# Helical recognition of an AAA domain-containing protein

The target was an AAA domain-containing protein from Gammaproteobacteria.

Target sequence: MVIAIANQKGGVGKTTTAVNLSYALINRGKTVLVIDADPQASLTTYFGQDPDRLEDEERTLYFALVEGRPLPSLVIDGTPALVPSSIRLASAEPELIGNLLASPQTVLRARLKELRSRYDYILIDCTPSLGLLTINALVAADQVIIPSETEYLASKGIRLLLNTIDKIQSGLNPDLEVLGVLPTKYNQRYTHDQAVLSGVQSGMADRGIRVFEPIARSTAFSKASIEGKATVVATPDAPGVESYYKLADEIITYGR

Starting minibinder: SDFFSDDFEELMTEFQLALLDSSNSDSSDVRRKLRRAAKALIKNLSEENDPLAAAWLKALRRVDRQYFDEDADDDDDDAAAAAAR

Modelled complex:
């Protein structure tokens, strides 16, 4: 099962979701690969890897996409396993477009073919854009999860992402499903957050899109990120941690 | 973000969506929109000295000149499509 974690807005908890969901799935007995598809390489750095060193060794996602390096050869073993990124991945977009002798949107799907049977779940941490890297992730995915702050979910930007997914569903990946929207950094004490969430739930229901239980705003997620640990491991009692286990359980049930 | 304007992000999004539309359709209208989006980005990026901007300019100029130039020459439409293959 390939799951893209995507939103064009930065800072919405995509990397935190990728990390904590991977550990929650592992704690449910699943094998997990995470793919860092963001040139900022936040996921790679989170797992204690040096993006610049891995780039110098030609061991990042860029080389699979642009130079055809077999993707399994780029996997760093671990729990979860990792395909790392670096800043050079930003250059993959113009390089793939400039070599338009094939479909540049389908490259990652082709590279993932051999890995799909090796892991129960492959999570793709997308770059915060609607560019070719995100489109490659969505074309390769079976499902997409959309982490977002509640105010953004009511905005023009979420409609643009959903329309882009509709275009992919109409052509390059008809089997792509929106698994749901994951509200992040939610503070249930704020009447404003509650009202915005209620509007989002209604609007997404009209589109047949699930809204998952919100991830509560917590300093534990930021602290775990600085320490290179998943919050589900570092502070298992912190607010919002149970929501990642519930999300993992819903994903496992849905994938049946 | 410091290296690219908000206009760039809008223009890049429009180009990427036009490119996606071109994967779903061969119509001349879709190709024309892609070419116009590429030209708008070329104009926006032409004053940048950043290496990533240079990589984009190279790619976008190839898209504009060799594969999707319908507005400049009616007689070359079939030749442009054949060259893309």
């Amino acid at each position: 099962m390939v799951i893209a974690i995507a939103n064009q807005k930065g800072g919405v908890g995509k990397t935190t979701t990728a990390v904590n969901l991977s550990y929650a799935l592992i704690n449910r007995g699943k094998t997990v690969l995470v793919i860092d598809a963001d040139p900022q390489a936040s996921l790679t750095t989170y797992f204690g890897q040096d993006p610049d060193r891995l780039e110098d060794e030609e061991r990042t996602l860029y080389f699979a996409l642009v130079e055809g390096r077999p993707l399994p050869s780029l996997v760093i073993d671990g729990t979860p396993a990792l395909v790392p990124s670096s800043i050079r991945l930003a250059s993959a977009e113009p390089e793939l477009i400039g070599n338009l002798l094939a479909s540049p949107q389908t490259v990652l799907r082709a590279r993932l073919k051999e890995l799909r049977s090796r892991y129960d779940y492959i999570l793709i941490d997308c770059t915060p854009s609607l560019g070719l890297l995100t489109i490659n992730a969505l074309v390769a995915a079976d499902q997409v999860i959309i982490p977002s702050e509640t105010e953004y979910l009511a905005s023009k930007g979420i409609r643009l992402l959903l329309n882009t997914i509709d275009k992919i569903q109409s052509g390059l990946n008809p089997d792509l499903e929106v698994l749901g929207v994951l509200p992040t950094k939610y503070n249930q004490r704020y009447t404003h957050d509650q009202a915005v969430l209620s509007g989002v739930q209604s609007g997404m229901a009209d589109r047949g899109i699930r809204v998952f239980e919100p991830i509560a705003r917590s300093t534990a997620f930021s602290k775990a990120s600085i320490e290179g640990k998943a919050t589900v491991v570092a502070t298992p009692d912190a607010p919002g941690v149970e929501s990642y286990y519930k999300l993992a359980d819903e994903i496992i049930t849905y994938g049946r | 973000s410091d290296f690219f304007s908000d206009d760039f992000e809008e223009l890049m999004t429009e180009f990427q969506l036009a490119l996606l539309d071109s994967s779903n359709s061969d119509s001349s209208d879709v190709r024309r929109k892609l070419r116009r989006a590429a030209k708008a980005l070329i104009k926006n990026l032409s004053e940048e000295n950043d290496p990533l901007a240079a990589a984009w300019l190279k790619a976008l100029r190839r898209v504009d000149r060799q594969y999707f130039d319908e507005d400049a020459d009616d007689d070359d439409d079939d030749a442009a499509a054949a060259a893309a293959r």

All structures and binding effects described here came from a predictive model, not from experiments.

## Helices 1 and 3 against target I168 and P94

The first trial made the binder edits L20F+A59W+R62K. On helix 1, L20 had rested against target I135, K167 and I168; on helix 3, A59 had touched target P94, and R62 had hydrogen-bonded to the target's G98 backbone. Predicted affinity fell sharply, and the starting design remained the parent sequence. The model could not place the variant reliably, perhaps because the new rings crowded the interface.

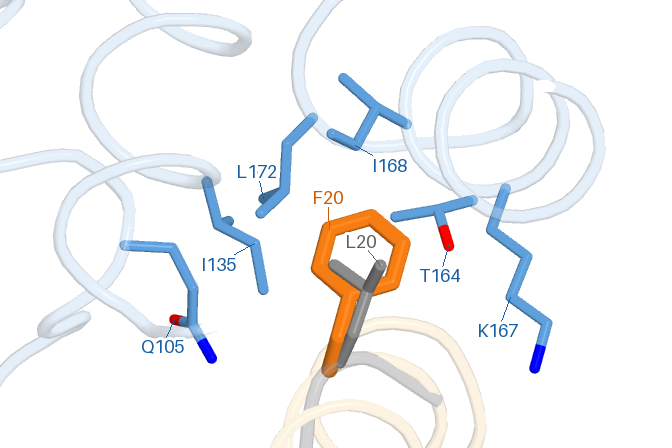
L20F overlaid on the parent's pose near target I135, K167 and I168, with the old side chain gray, the new one orange and target residues blue. Dashes in these pictures mark polar contacts in a single prediction; the text counts only contacts that most of the models share.

L20Y+R62Y+A84W revisited two of those positions and added A84, which had no stable contact. The modelled interaction got weaker. Y20 kept the leucine's partners, reached target L172 and hydrogen-bonded to the K167 and L172 backbones, while Y62 traded the G98 bond for contact with target L100. Extra contacts evidently did not guarantee a better fit.

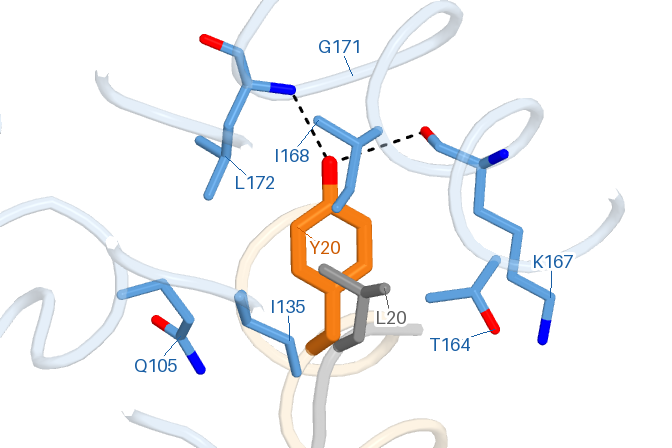
L20Y among target I135, K167, I168 and L172.

## The flanks of the two helices

In Q16F+D21W+L52Y, the outgoing Q16 had touched target G131, D21 had formed a salt bridge with target K167, and L52 had met target A90. Together the edits were expected to hurt. F16 spread onto target I97, L132 and I135, and Y52 kept its partner, but W21 found none. Losing the charge pair may have outweighed the added packing.

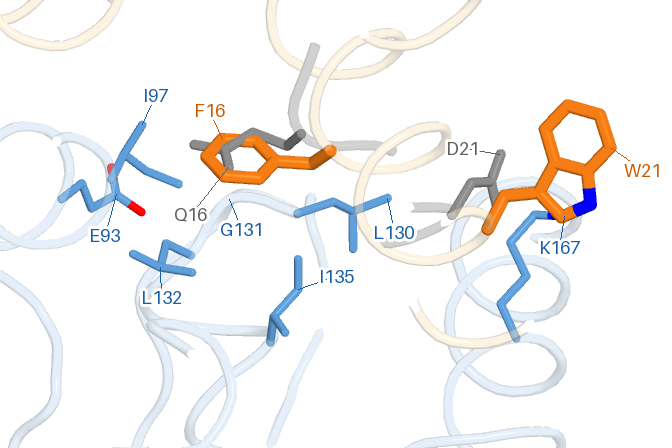
Q16F and D21W with target I97, G131, I135 and K167.

L17Y+L19Q+N24Q replaced leucines lying against target T164 and I97, and an asparagine bonded to the target's K167 backbone. By the model, this variant was less likely to bind. Y17 hydrogen-bonded to target L160 and T164, Q19 to target Q105, and Q24 to target G171. Such bonds compete with water and may not have repaid the loss of leucine packing.

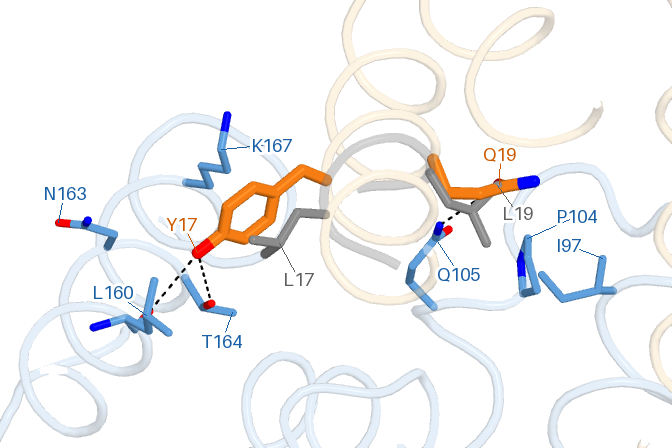
L17Y and L19Q with target I97, Q105, L160 and T164.

Next came S23H+L52N+Y67F. S23 had grazed target Q105 and L172, L52 had covered target A90, and Y67 had just reached target L101. Predicted affinity fell. H23 bonded to target Q105 and lay against S103 and L172, but F67 only brushed target L100, and N52 lost its contact, a possible cost of removing the leucine.

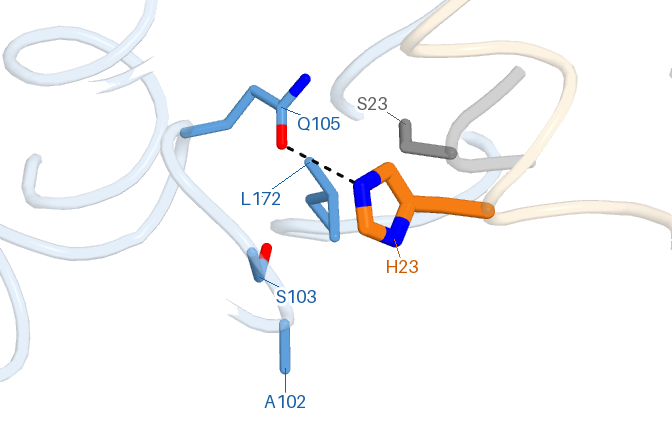
S23H beside target S103, Q105 and L172.

F15L+L17F+D21L altered residues facing target I97, T164 and K167, respectively. The modelled interaction got much weaker. Although F17 met target T164 and K167, L15 scarcely reached I97, and neither L21 nor binder L20 held K167. Thinner packing and the missing salt bridge probably both contributed.

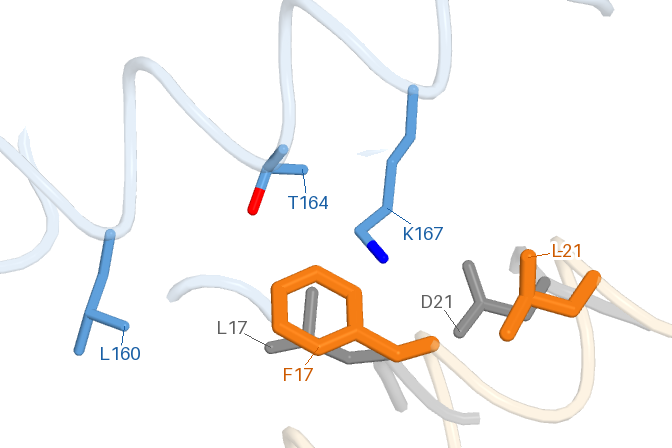
L17F and D21L near target L160, T164 and K167.

## The surfaces around target P94 and I135

L52A+A55S+W56F changed helix 3, where L52 had touched target A90, A55 target P94, and W56 target E93, P94 and I97. The combination was expected to hurt. S55 and F56 kept those partners, whereas A52 fell short of A90, suggesting that the smaller residues at 52 and 56 buried less surface.

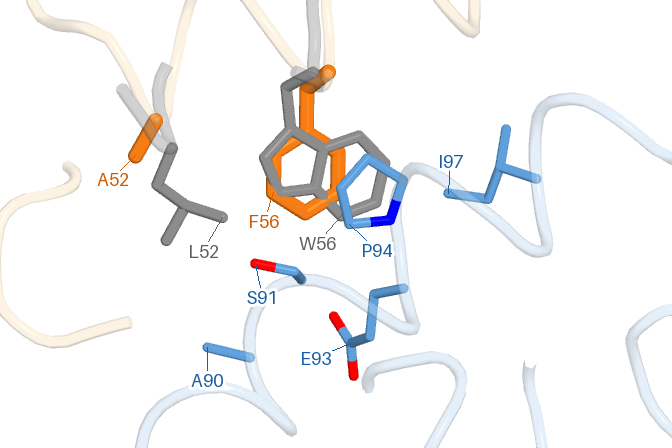
W56F and L52A facing target A90, E93, P94 and I97.

L20F+L52F+A59F put rings at the binder positions contacting the target's I135/K167/I168 patch, A90 and P94. Binding became far less likely, by the model. No dependable arrangement emerged; as in the first trial, excess bulk at 20 or 59 was a plausible cause.

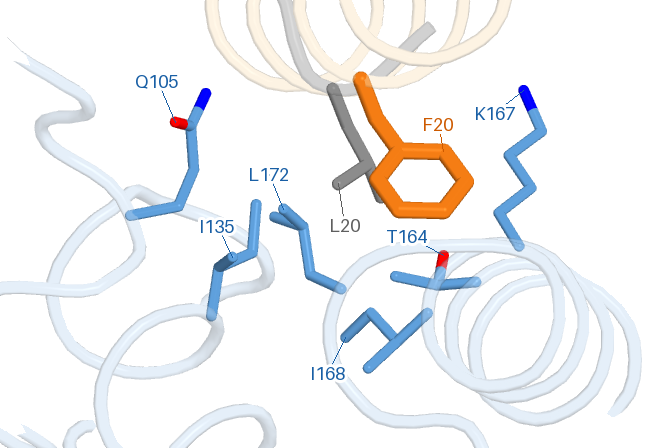
L20F overlaid on the parent's pose beside target I135, K167 and I168.

Q16E+L19A+L20F changed the binder's contacts with target G131, I97 and the I135/K167/I168 patch. Predicted affinity dropped steeply. F20 retained the patch and added target L172, but A19 made only glancing contacts, and E16 sat near target E93. Repulsion between the two acids may have compounded the lost packing.

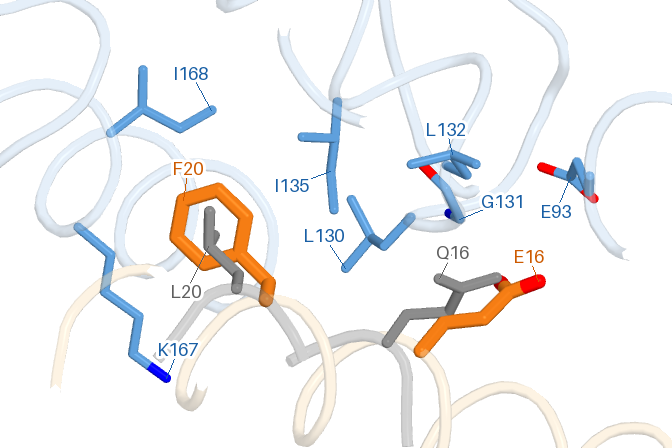
L20F and Q16E with target E93, G131, I135 and I168.

L20S+D21Q+R62Q replaced the leucine on that patch, the aspartate paired with target K167 and the arginine bonded to target G98. These edits were expected to hurt badly. The model gave no trustworthy placement, though serine's small polar side chain and glutamine's lack of charge would make them poor substitutes at 20 and 21.

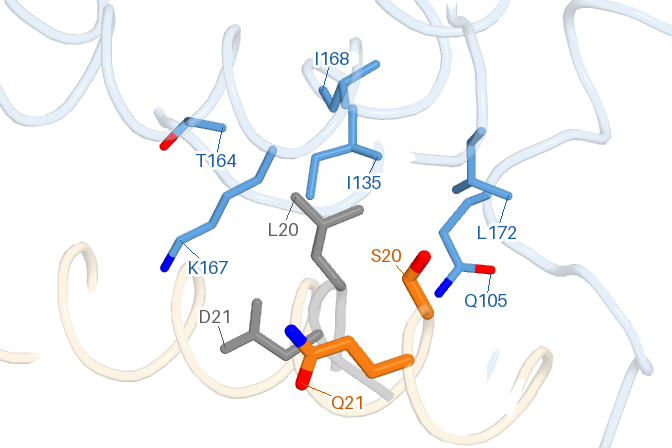
L20S and D21Q near target I135, K167 and I168.

## Helix 3 along target S91 to I97

In A55E+W56Y+Q66D, the original A55 had rested on target P94 and W56 on target E93, P94 and I97, while Q66 had no lasting partner. Predicted affinity rose, and this variant became the parent sequence. E55 and Y56 preserved that packing and added hydrogen bonds to target S91 and E93, respectively. Elsewhere, binder M12 reached target I97, L19 moved to target L100 and Q105, and R62 lost its bond. Adding polar tips without giving up packing probably suited this mixed surface, although no edit was tested alone.

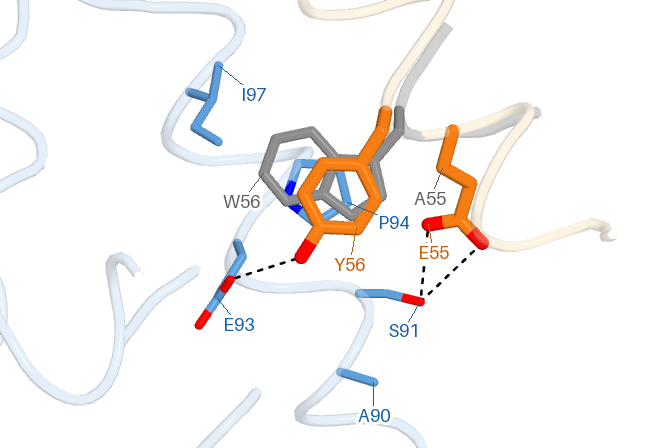
W56Y and A55E against target S91, E93, P94 and I97.

E47K+A59G+L60F followed. E47, on helix 2, had made no stable contact, while A59 had touched target P94 and L60 target I97. The modelled interaction weakened greatly. The binder shifted, with G59 only skimming the target and F60 moving onto target P94. Glycine removes a methyl group and tends to destabilize helices, so it may have unseated helix 3, as might the larger ring.

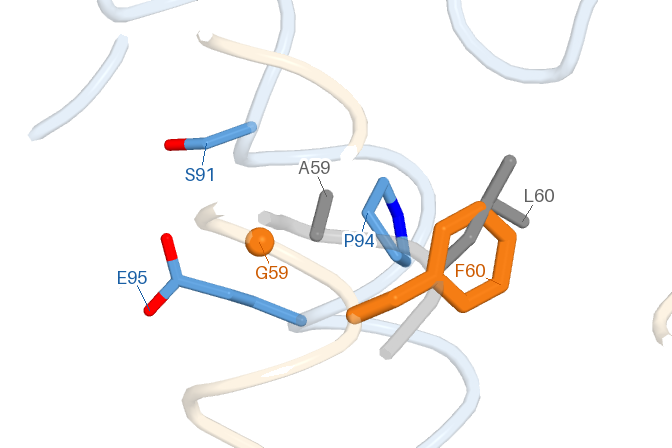
A59G and L60F near target S91, P94 and E95, with the old binder overlaid on the new pose.

## Helix 1 along target L130 and T164

T13V+Q16V+L17N returned to helix 1. T13 had contacted target L130 and L160, Q16 target G131 and L132, and L17 target T164 and K167. By the model, the variant was more likely to bind, and it became the parent sequence. V13 kept target L130, V16 lay against target G131 and I135, and N17 hydrogen-bonded to target T164 while still touching K167. Compact valines plausibly matched the nonpolar surface and the amide matched threonine's hydroxyl, but their shares could not be separated.

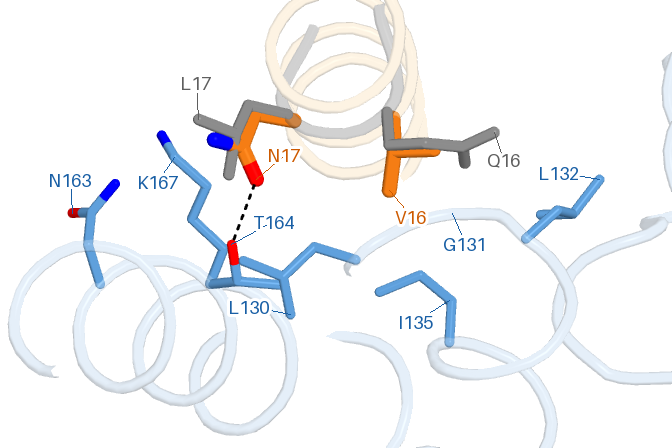
Q16V and L17N with target G131, I135, T164 and K167.

## The middle of helix 3 and the periphery

In N24K+A59G+L60F, N24 had lain loosely beside target K167 and S170 to L172, A59 against target P94 and I97, and L60 against I97. Predicted affinity fell a long way. K24 found no partner, G59 hardly touched the target, and F60 again moved to target P94. The binder shifted and N17 lost its bond to target T164, suggesting that local edits could disturb both helices.

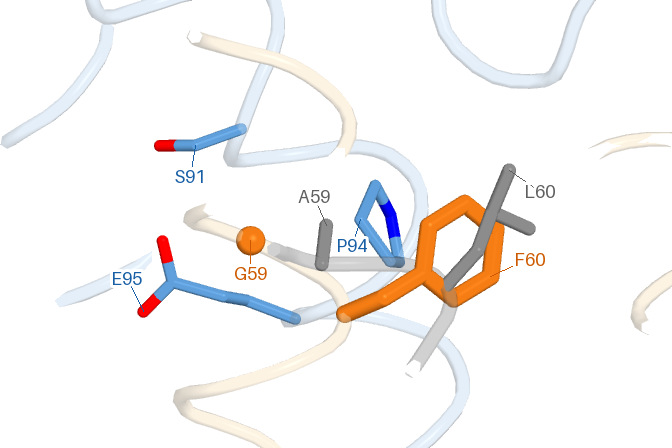
A59G and L60F beside target S91, P94 and E95, with the old binder superimposed on the new pose.

V30T+A59G+V63A changed V30, which lacked a stable contact, A59 on target P94 and I97, and V63 on target I97 and L100. The set was expected to hurt considerably. G59 and A63 made only faint contacts in a displaced binder. Similar movement without L60F pointed toward the glycine, although V63A also removed packing.

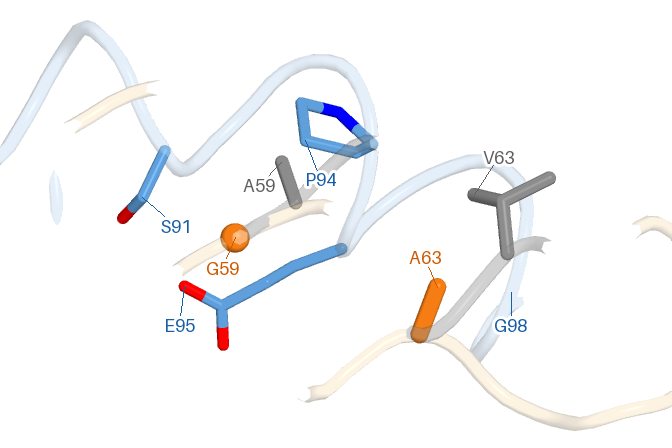
A59G and V63A near target P94 and G98, with the old binder overlaid on the new pose.

N24K+K33A+D73A combined the loosely engaged N24 with two binder positions that had no regular target partner. The modelled interaction became much weaker. K24 grazed target S170 and G171, the binder moved, N17 lost its bond to target T164, and L19 left target L100 and Q105. The edited residues' own contacts did not explain so large an effect.

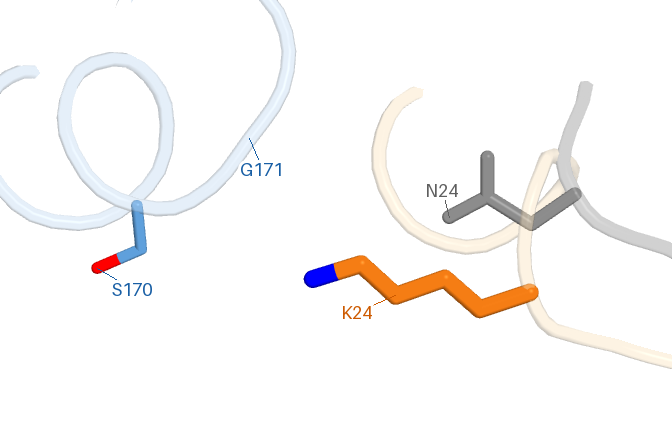
N24K near target S170 and G171, with the old binder overlaid on the new pose.

## The whole interface

The best design by prediction carried A55E+W56Y+Q66D and T13V+Q16V+L17N.

Final sequence: SDFFSDDFEELMVEFVNALLDSSNSDSSDVRRKLRRAAKALIKNLSEENDPLAAEYLKALRRVDRDYFDEDADDDDDDAAAAAAR

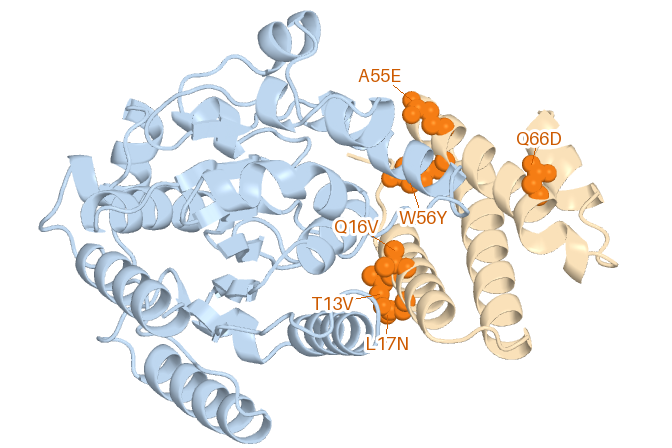
The final complex, with the target pale blue, the binder pale orange and side chains that differ from the start as orange spheres.

The predictions favored an interface carried by binder helices 1 and 3, though edits were only ever judged in groups. On helix 1, they favored compact nonpolar residues at 13 and 16, leucine at 20 against target I135 and I168, a small hydrogen-bonding residue at 17 for target T164, and an acid at 21 for target K167. Binder F15 and L19 supplied nonpolar cover around target I97 and L100.

On helix 3, they favored leucine at 52, alanine at 59, and aliphatic residues at 60 and 63, along the target surface from A90 to L100. Positions 55 and 56 did best with side chains that both packed and hydrogen-bonded. The predictions argued against combinations with rings or serine at 20, rings or glycine at 59, a neutral residue at 21, lysine at 24, or an acid at 16 beside target E93.